Varying a nanobody against an Acidimicrobiia nucleotidyltransferase

The surface this nanobody covers is mostly helical, with loops and a stretch of strand at its margins. It belongs to a nucleotidyltransferase from Acidimicrobiia, possibly to a single domain of that enzyme. Every structure and every effect on binding described here comes from computation, not experiment.

Target sequence: MTRRDSVLREHRDAILAAAAANKATSIALVGSVARGEDTAHSDYDFLANFAEGASLFDHAGLELALEDLLGAEVDVVSRGGLKAKHGGILADAIPL

Starting binder: QVQLVESGGGSVQAGGSLRLSCAASGYTFEARIMAWFRQAPGKGDERVAVIKVRRGSTNYADSVKGRFTISQDNAKNTVYLQMNSLKPEDTALYYCASIRLIGGNAKVANWGQGTQVTVSS

Residues are numbered sequentially along each chain, not by an antibody scheme. Each variant is built on and compared with the template, the best design so far. The first template is the starting binder, which has no reliably modelled position on the target.

1. Should the binder carry arginine 32 to tyrosine, isoleucine 33 to tyrosine, arginine 55 to lysine and leucine 101 to phenylalanine, its affinity is predicted to fall. The changes add aromatic bulk to the binding loops CDR1 and CDR3, but neither design settles on the target, so contacts cannot explain the loss. The template stays.

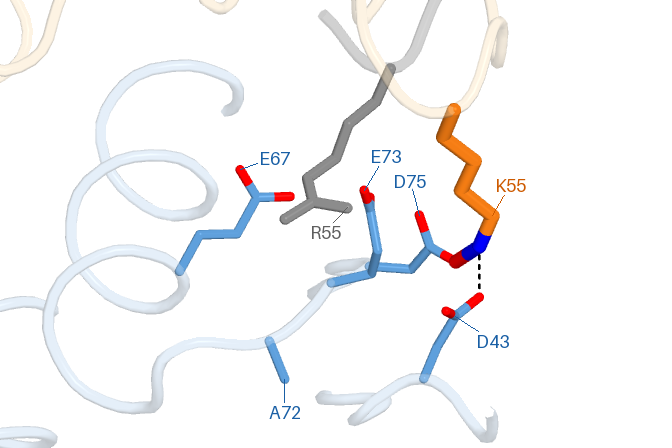
Binder arginine 55 to lysine near target Asp43, Glu67, Glu73 and Asp75, with the old side chain gray, the new one orange and target residues blue. Here and below, any dashes link polar atoms that lie close in one sampled model; the text counts only contacts that most of the models share.

2. The binder is altered by asparagine 105 to tryptophan, and its predicted grip loosens. A large ring replaces a small amide in CDR3, but the placement remains too uncertain to show why that hurts. The change is dropped.

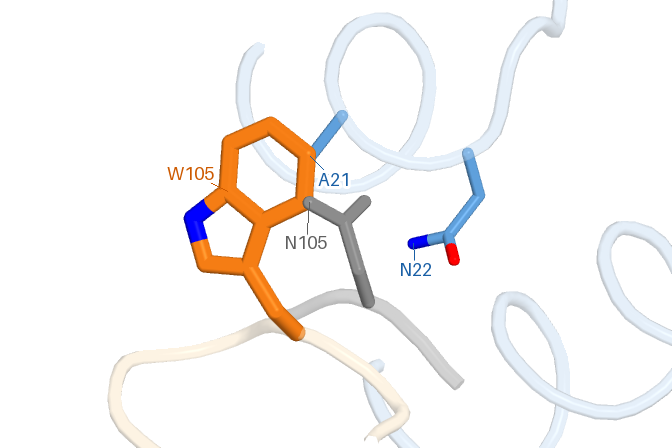
Binder asparagine 105 to tryptophan beside target Ala21 and Asn22.

3. For the variant with isoleucine 99 to alanine and leucine 101 to phenylalanine, computed affinity stays about level. The model does now place the binder, with Ala99 against target Phe57 and Phe101 against target Gly61, Leu64 and Ala65. These nonpolar contacts bring no clear gain, so the template stands.

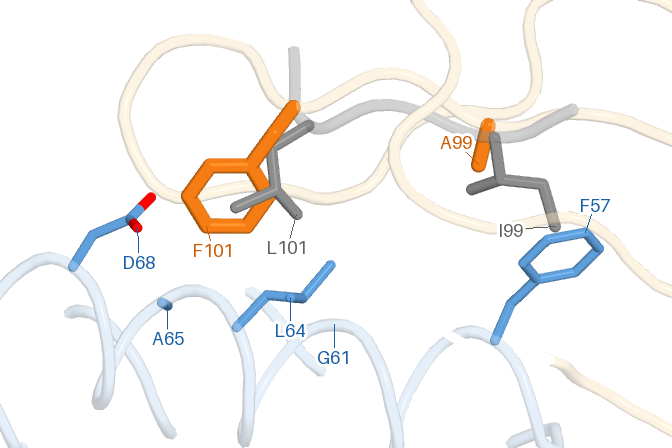
Binder leucine 101 to phenylalanine and isoleucine 99 to alanine, with target Phe57, Gly61, Leu64 and Ala65.

4. Should the binder carry leucine 101 to isoleucine, its affinity is expected to drop. The two side chains are equally large but branch at different points, so shape may matter here, although there is no dependable pose to confirm it. Leucine is retained.

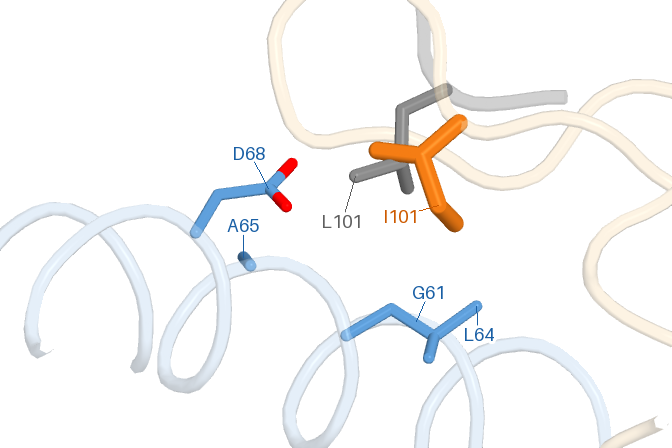
Binder leucine 101 to isoleucine near target Gly61, Leu64, Ala65 and Asp68.

5. The binder is altered by asparagine 105 to arginine, which tightens its modelled grip. It now takes up a defined position, with Arg105 hydrogen bonding to the backbone of target Ala21. A long, flexible side chain may reach this spot more comfortably than short asparagine or rigid tryptophan. This variant becomes the template.

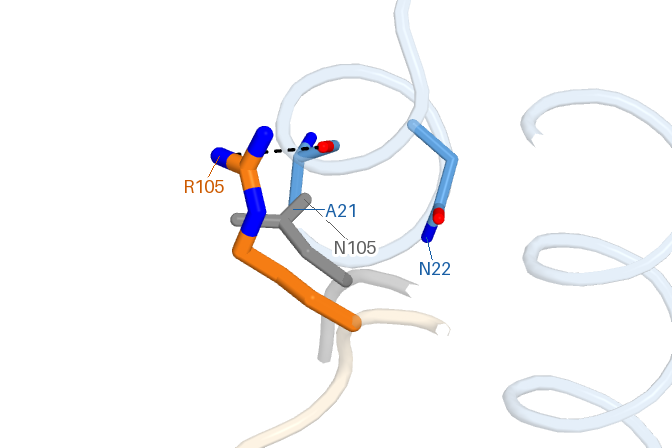
Binder asparagine 105 to arginine beside target Ala21 and Asn22.

6. With glycine 104 to phenylalanine and alanine 106 to leucine, predicted affinity rises. Binder Gly104 offered only a backbone hydrogen bond to target Asn22. Phenylalanine keeps that bond and lays its ring across target Ala17, Ala18, Ala21, Ala65 and Leu69, whose mostly small side chains leave room for it. Binder Leu106 still meets target Phe57, as alanine did, and extends to Ala60 and Gly61.

Elsewhere, binder Ala35 and Val50 join target Phe57 as Val108 leaves it, and binder Lys52 trades a hydrogen bond to the target's Val74 backbone for contact with Leu64. Burying more nonpolar surface probably explains the gain, though the two changes cannot be credited separately. Both carry forward.

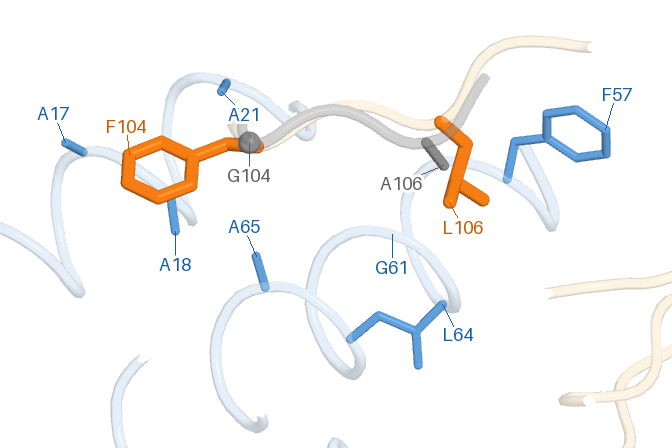
Binder glycine 104 to phenylalanine and alanine 106 to leucine, with target Ala17, Ala18, Ala21, Phe57, Gly61 and Ala65.

7. Should the binder carry leucine 101 to glycine, its computed affinity falls sharply. Binder Leu101 rests on target Leu64 and Ala65, whereas glycine makes no lasting contact. Removing the side chain likely uncovers this greasy stretch of helix and may also slacken CDR3. The template keeps its leucine.

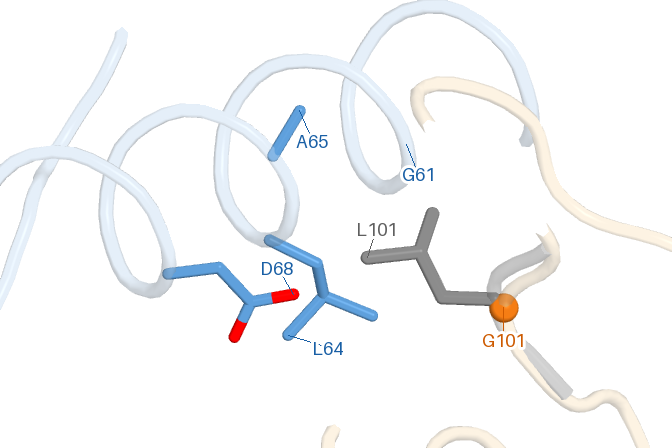
Binder leucine 101 to glycine near target Gly61, Leu64, Ala65 and Asp68.

8. The binder is altered by isoleucine 99 to tryptophan and phenylalanine 104 to threonine, and its predicted grip weakens greatly. Binder Thr104 keeps the backbone bond to target Asn22 and touches Ala18 and Ala65, but gives up Ala17, Ala21 and Leu69. Binder Trp99 meets target Phe57 as isoleucine did, while binder Ala35, Phe37 and Val50 lose hold of that ring. Crowding at one site and poor coverage at the other could both contribute. Neither change is kept.

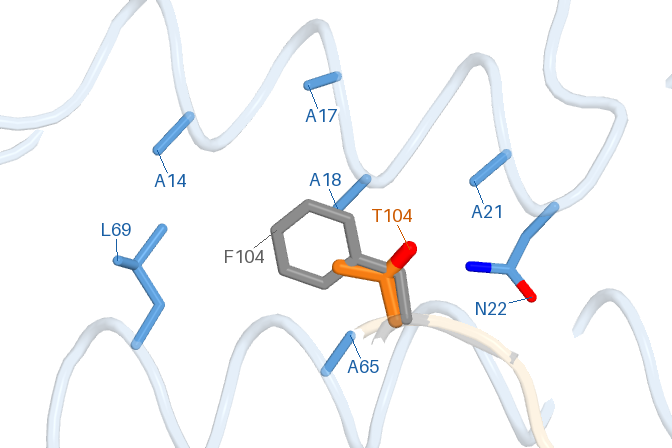
Binder phenylalanine 104 to threonine among target Ala17, Ala18, Ala21, Asn22, Ala65 and Leu69.

9. For the variant with asparagine 59 to serine, leucine 101 to glutamine, leucine 106 to phenylalanine and valine 108 to phenylalanine, modelled affinity drops steeply. In the template, binder Asn59 touches target Leu56, both leucines lie along the same target helix, and binder Val108 has no stable contact. The variant has no trustworthy placement at all. A polar glutamine on a greasy surface or oversized rings could be responsible, and the whole set is discarded.

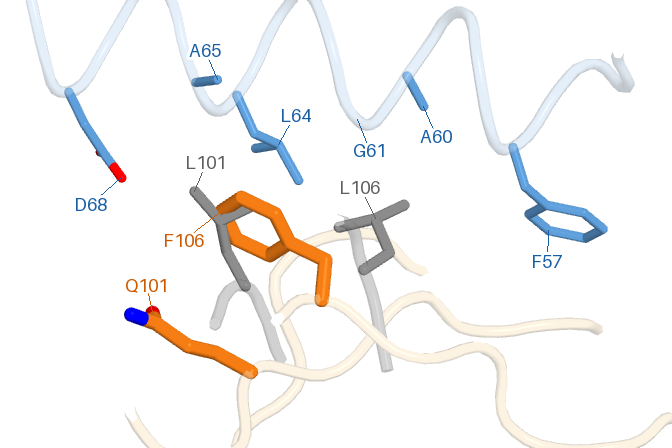
Binder leucine 106 to phenylalanine and leucine 101 to glutamine, with target Phe57, Ala60, Gly61, Leu64 and Ala65.

10. Should the binder carry arginine 100 to threonine and isoleucine 102 to valine, its affinity is predicted to rise. Neither CDR3 position holds the target before or after, and binder Lys52 even loses its contact with target Leu64. The contacts do not explain the gain, which may come from the shape of the loop. This is the new template.

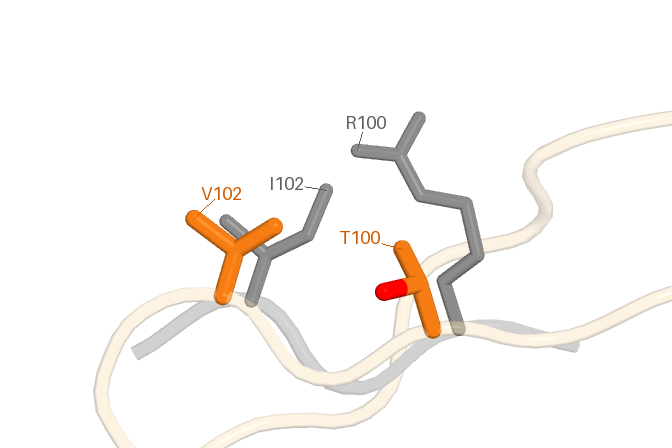
Binder arginine 100 to threonine and isoleucine 102 to valine, with no target residue near enough to draw.

11. The binder is altered by threonine 58 to alanine and isoleucine 99 to leucine, leaving its computed grip much as it was. Binder position 58 stays off the target, and Leu99 sits against target Phe57 just as isoleucine did. Either aliphatic side chain seems to serve, and the template is unchanged.

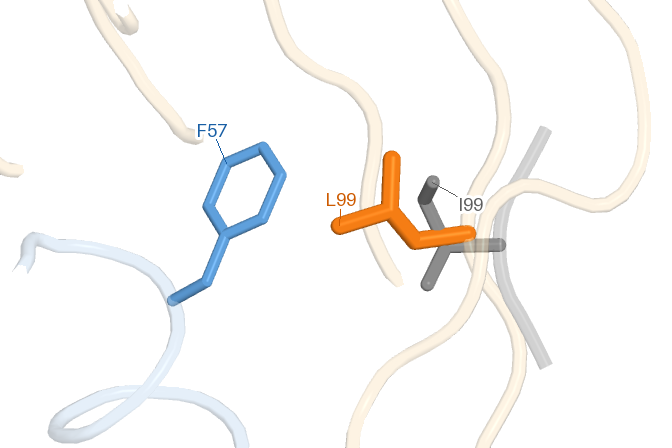
Binder isoleucine 99 to leucine against target Phe57.

12. With glutamate 30 to serine, isoleucine 33 to alanine, lysine 52 to leucine and isoleucine 99 to leucine, predicted affinity improves. In CDR2, binder Lys52 formed salt bridges with target Glu63 and Glu67. Leucine gives these up and nestles against target Leu64, which binder position 33 releases on shrinking to alanine. Binder position 30 remains out of contact, and position 99 stays on target Phe57.

Exposed salt bridges often earn little because water competes for the charges, so the nonpolar contact may be worth more, but no variant isolates that exchange. All four changes enter the template.

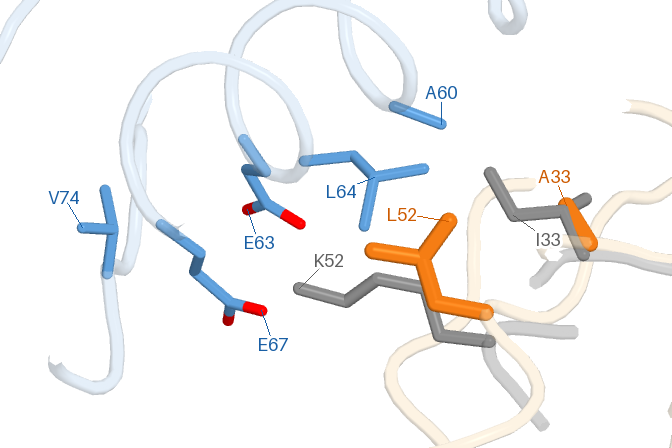
Binder lysine 52 to leucine and isoleucine 33 to alanine, with target Glu63, Leu64 and Glu67.

13. Should the binder carry valine 50 to tyrosine and arginine 55 to asparagine, its affinity is expected to fall. Binder Arg55 forms salt bridges with target Asp43, Glu67, Glu73 and Asp75 and a hydrogen bond to the Val74 backbone. Short, neutral asparagine keeps none of this, although binder Arg54 steps in at Glu67 and Glu73. Binder Tyr50 touches target Leu56, Phe57 and Ala60 as valine did, while binder Arg47 loses Leu56. Leaving the acidic cluster poorly matched is the likelier cost, and the template stays.

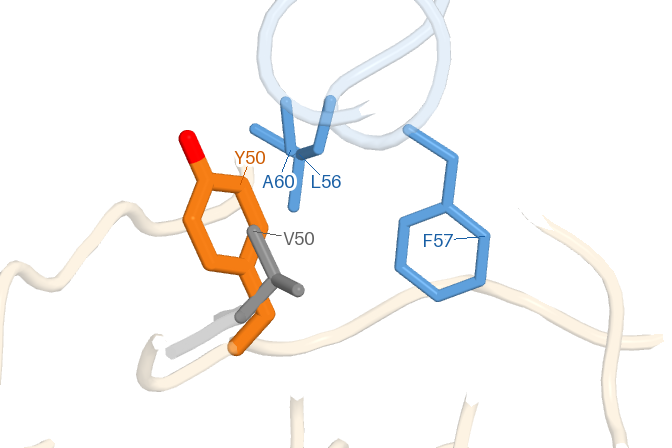
Binder valine 50 to tyrosine beside target Leu56, Phe57 and Ala60.

14. The binder is altered by threonine 28 to isoleucine and serine 57 to threonine, and its modelled grip holds about steady. Binder position 28 is off the interface either way. Binder Ser57 hydrogen bonds to target Glu63, which threonine only grazes, while binder Leu106 picks up target Leu64. These small shifts may cancel, and neither change is adopted.

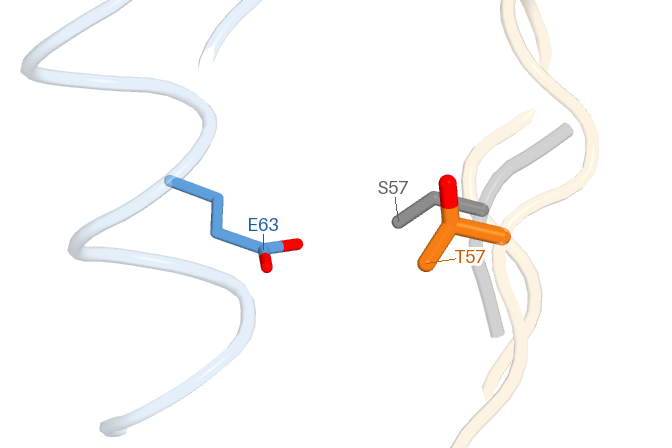
Binder serine 57 to threonine beside target Glu63.

15. For the leucine 52 to phenylalanine variant, computed affinity falls. The ring leaves target Leu64 for Ala60 and Glu63, and binder Arg55 loses its salt bridges to target Asp43 and Glu73. The larger side chain seems to fit poorly and disturb its CDR2 neighbor, so leucine remains.

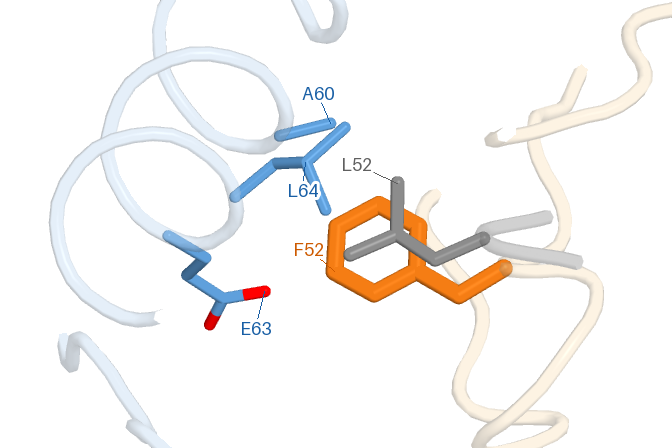
Binder leucine 52 to phenylalanine near target Ala60, Glu63 and Leu64.

16. Should the binder carry arginine 55 to tyrosine and leucine 106 to tyrosine, its affinity is predicted to decline. Binder Tyr55 lies against target Glu67, Ala72 and Glu73 but cannot form arginine's salt bridges. Binder Tyr106 keeps target Phe57 and loses Ala60 and Gly61. Nearby, binder Phe104 slips off target Ala21 and Leu69, and binder Arg105 no longer leans on Ala21. New contacts from binder Leu52 and Asn59 around target Glu63 apparently do not compensate. The template stands.

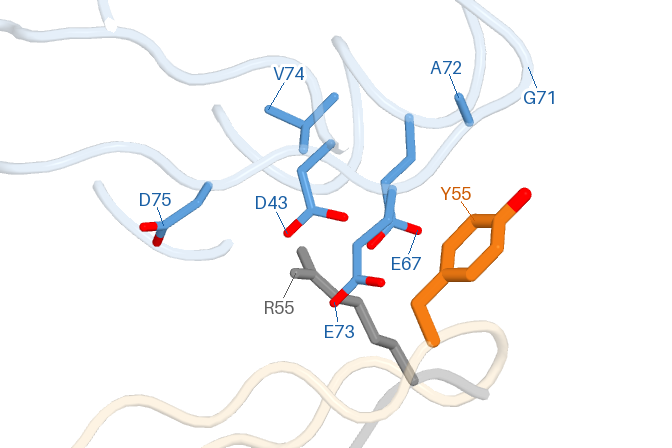
Binder arginine 55 to tyrosine among target Asp43, Glu67, Ala72, Glu73 and Asp75.

17. The binder is altered by arginine 105 to glutamine, with little effect on its predicted grip. Like arginine, glutamine rests on target Ala21 and hydrogen bonds to its backbone. It forfeits a salt bridge to target Asp58 but also removes a positive charge from beside target Lys23. Reach and hydrogen bonding thus appear to matter more here than charge. With no clear gain, arginine stays.

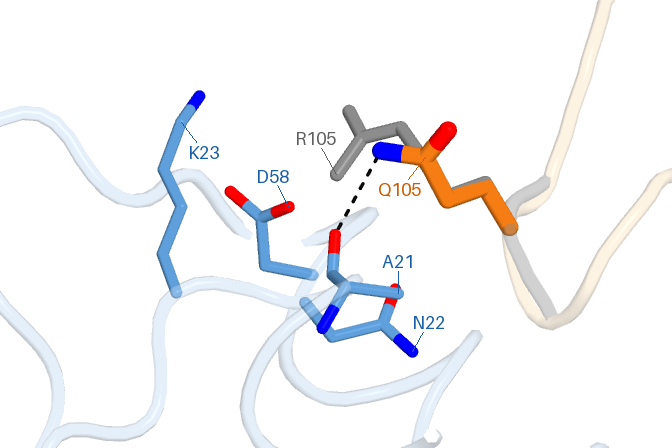
Binder arginine 105 to glutamine with target Ala21, Asn22, Lys23 and Asp58.

18. With arginine 32 to serine, leucine 52 to isoleucine, leucine 99 to phenylalanine and arginine 105 to asparagine, modelled affinity falls a long way. Binder Arg32 lay along target Leu64 and paired with Asp68, whereas serine merely brushes Leu64. Binder Ile52 shifts from target Leu64 to Ala60, and binder Phe99 stays on target Phe57. Binder Asn105 hydrogen bonds to target Ala21 and Asn22 but loses arginine's snug fit on Ala21 and its bridge to Asp58.

Binder Phe104 and Leu106 also let go of target Leu69 and Phe57 respectively, though binder Leu101 gains target Asp68. The damage probably has several sources, and none of the changes is kept.

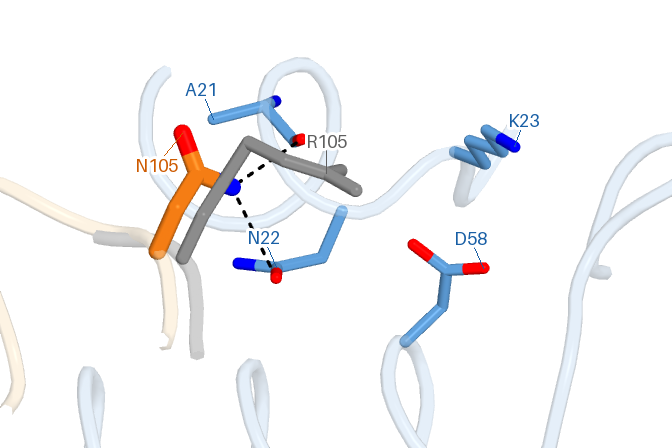
Binder arginine 105 to asparagine with target Ala21, Asn22, Lys23 and Asp58.

19. Should the binder carry alanine 31 to isoleucine and threonine 58 to alanine, its computed affinity stays roughly level. Neither position engages the target before or after, and binder Leu106 loses target Phe57 at no evident cost. The template is kept.

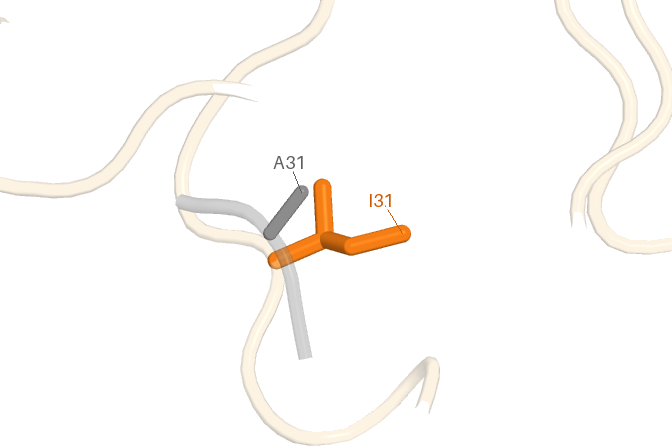
Binder alanine 31 to isoleucine, with no target residue close enough to show.

The best design overall is variant 12, which also carries the changes from variants 5, 6 and 10. It is predicted to bind far better than the starting binder, and its interface is modelled with confidence.

Final binder: QVQLVESGGGSVQAGGSLRLSCAASGYTFSARAMAWFRQAPGKGDERVAVILVRRGSTNYADSVKGRFTISQDNAKNTVYLQMNSLKPEDTALYYCASLTLVGFRLKVANWGQGTQVTVSS

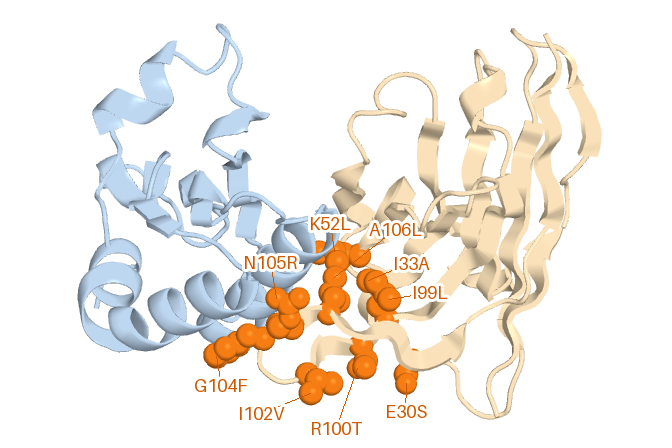
The final complex, with the target pale blue, the binder pale orange and side chains that differ from the start as orange spheres.

The predictions favor a nonpolar center with polar contacts around it. Target Phe57 is enclosed by binder Ala35, Phe37, Arg47, Val50, Leu99 and Leu106. Further along that helix, target Leu64 and Ala65 are best covered by leucines, with binder Leu101 on both and Leu52 on Leu64. The alanine-rich patch around target Ala18 suits a broad ring at binder position 104.

At the edges, the models favor arginine at binder position 55 for the acidic cluster of target Asp43, Glu67, Glu73 and Asp75, and retain binder Arg32 opposite target Asp68. Binder position 105 does best with a long, flexible hydrogen bond donor, arginine or glutamine, against target Ala21.

The predictions argue against glycine or isoleucine at binder position 101, phenylalanine at 52 and tryptophan at 105. Variants that shrink Phe104, replace Arg32 or Arg55, or put rings at 50, 99 or 106 also fare worse, though always alongside other changes, so those cautions are less certain.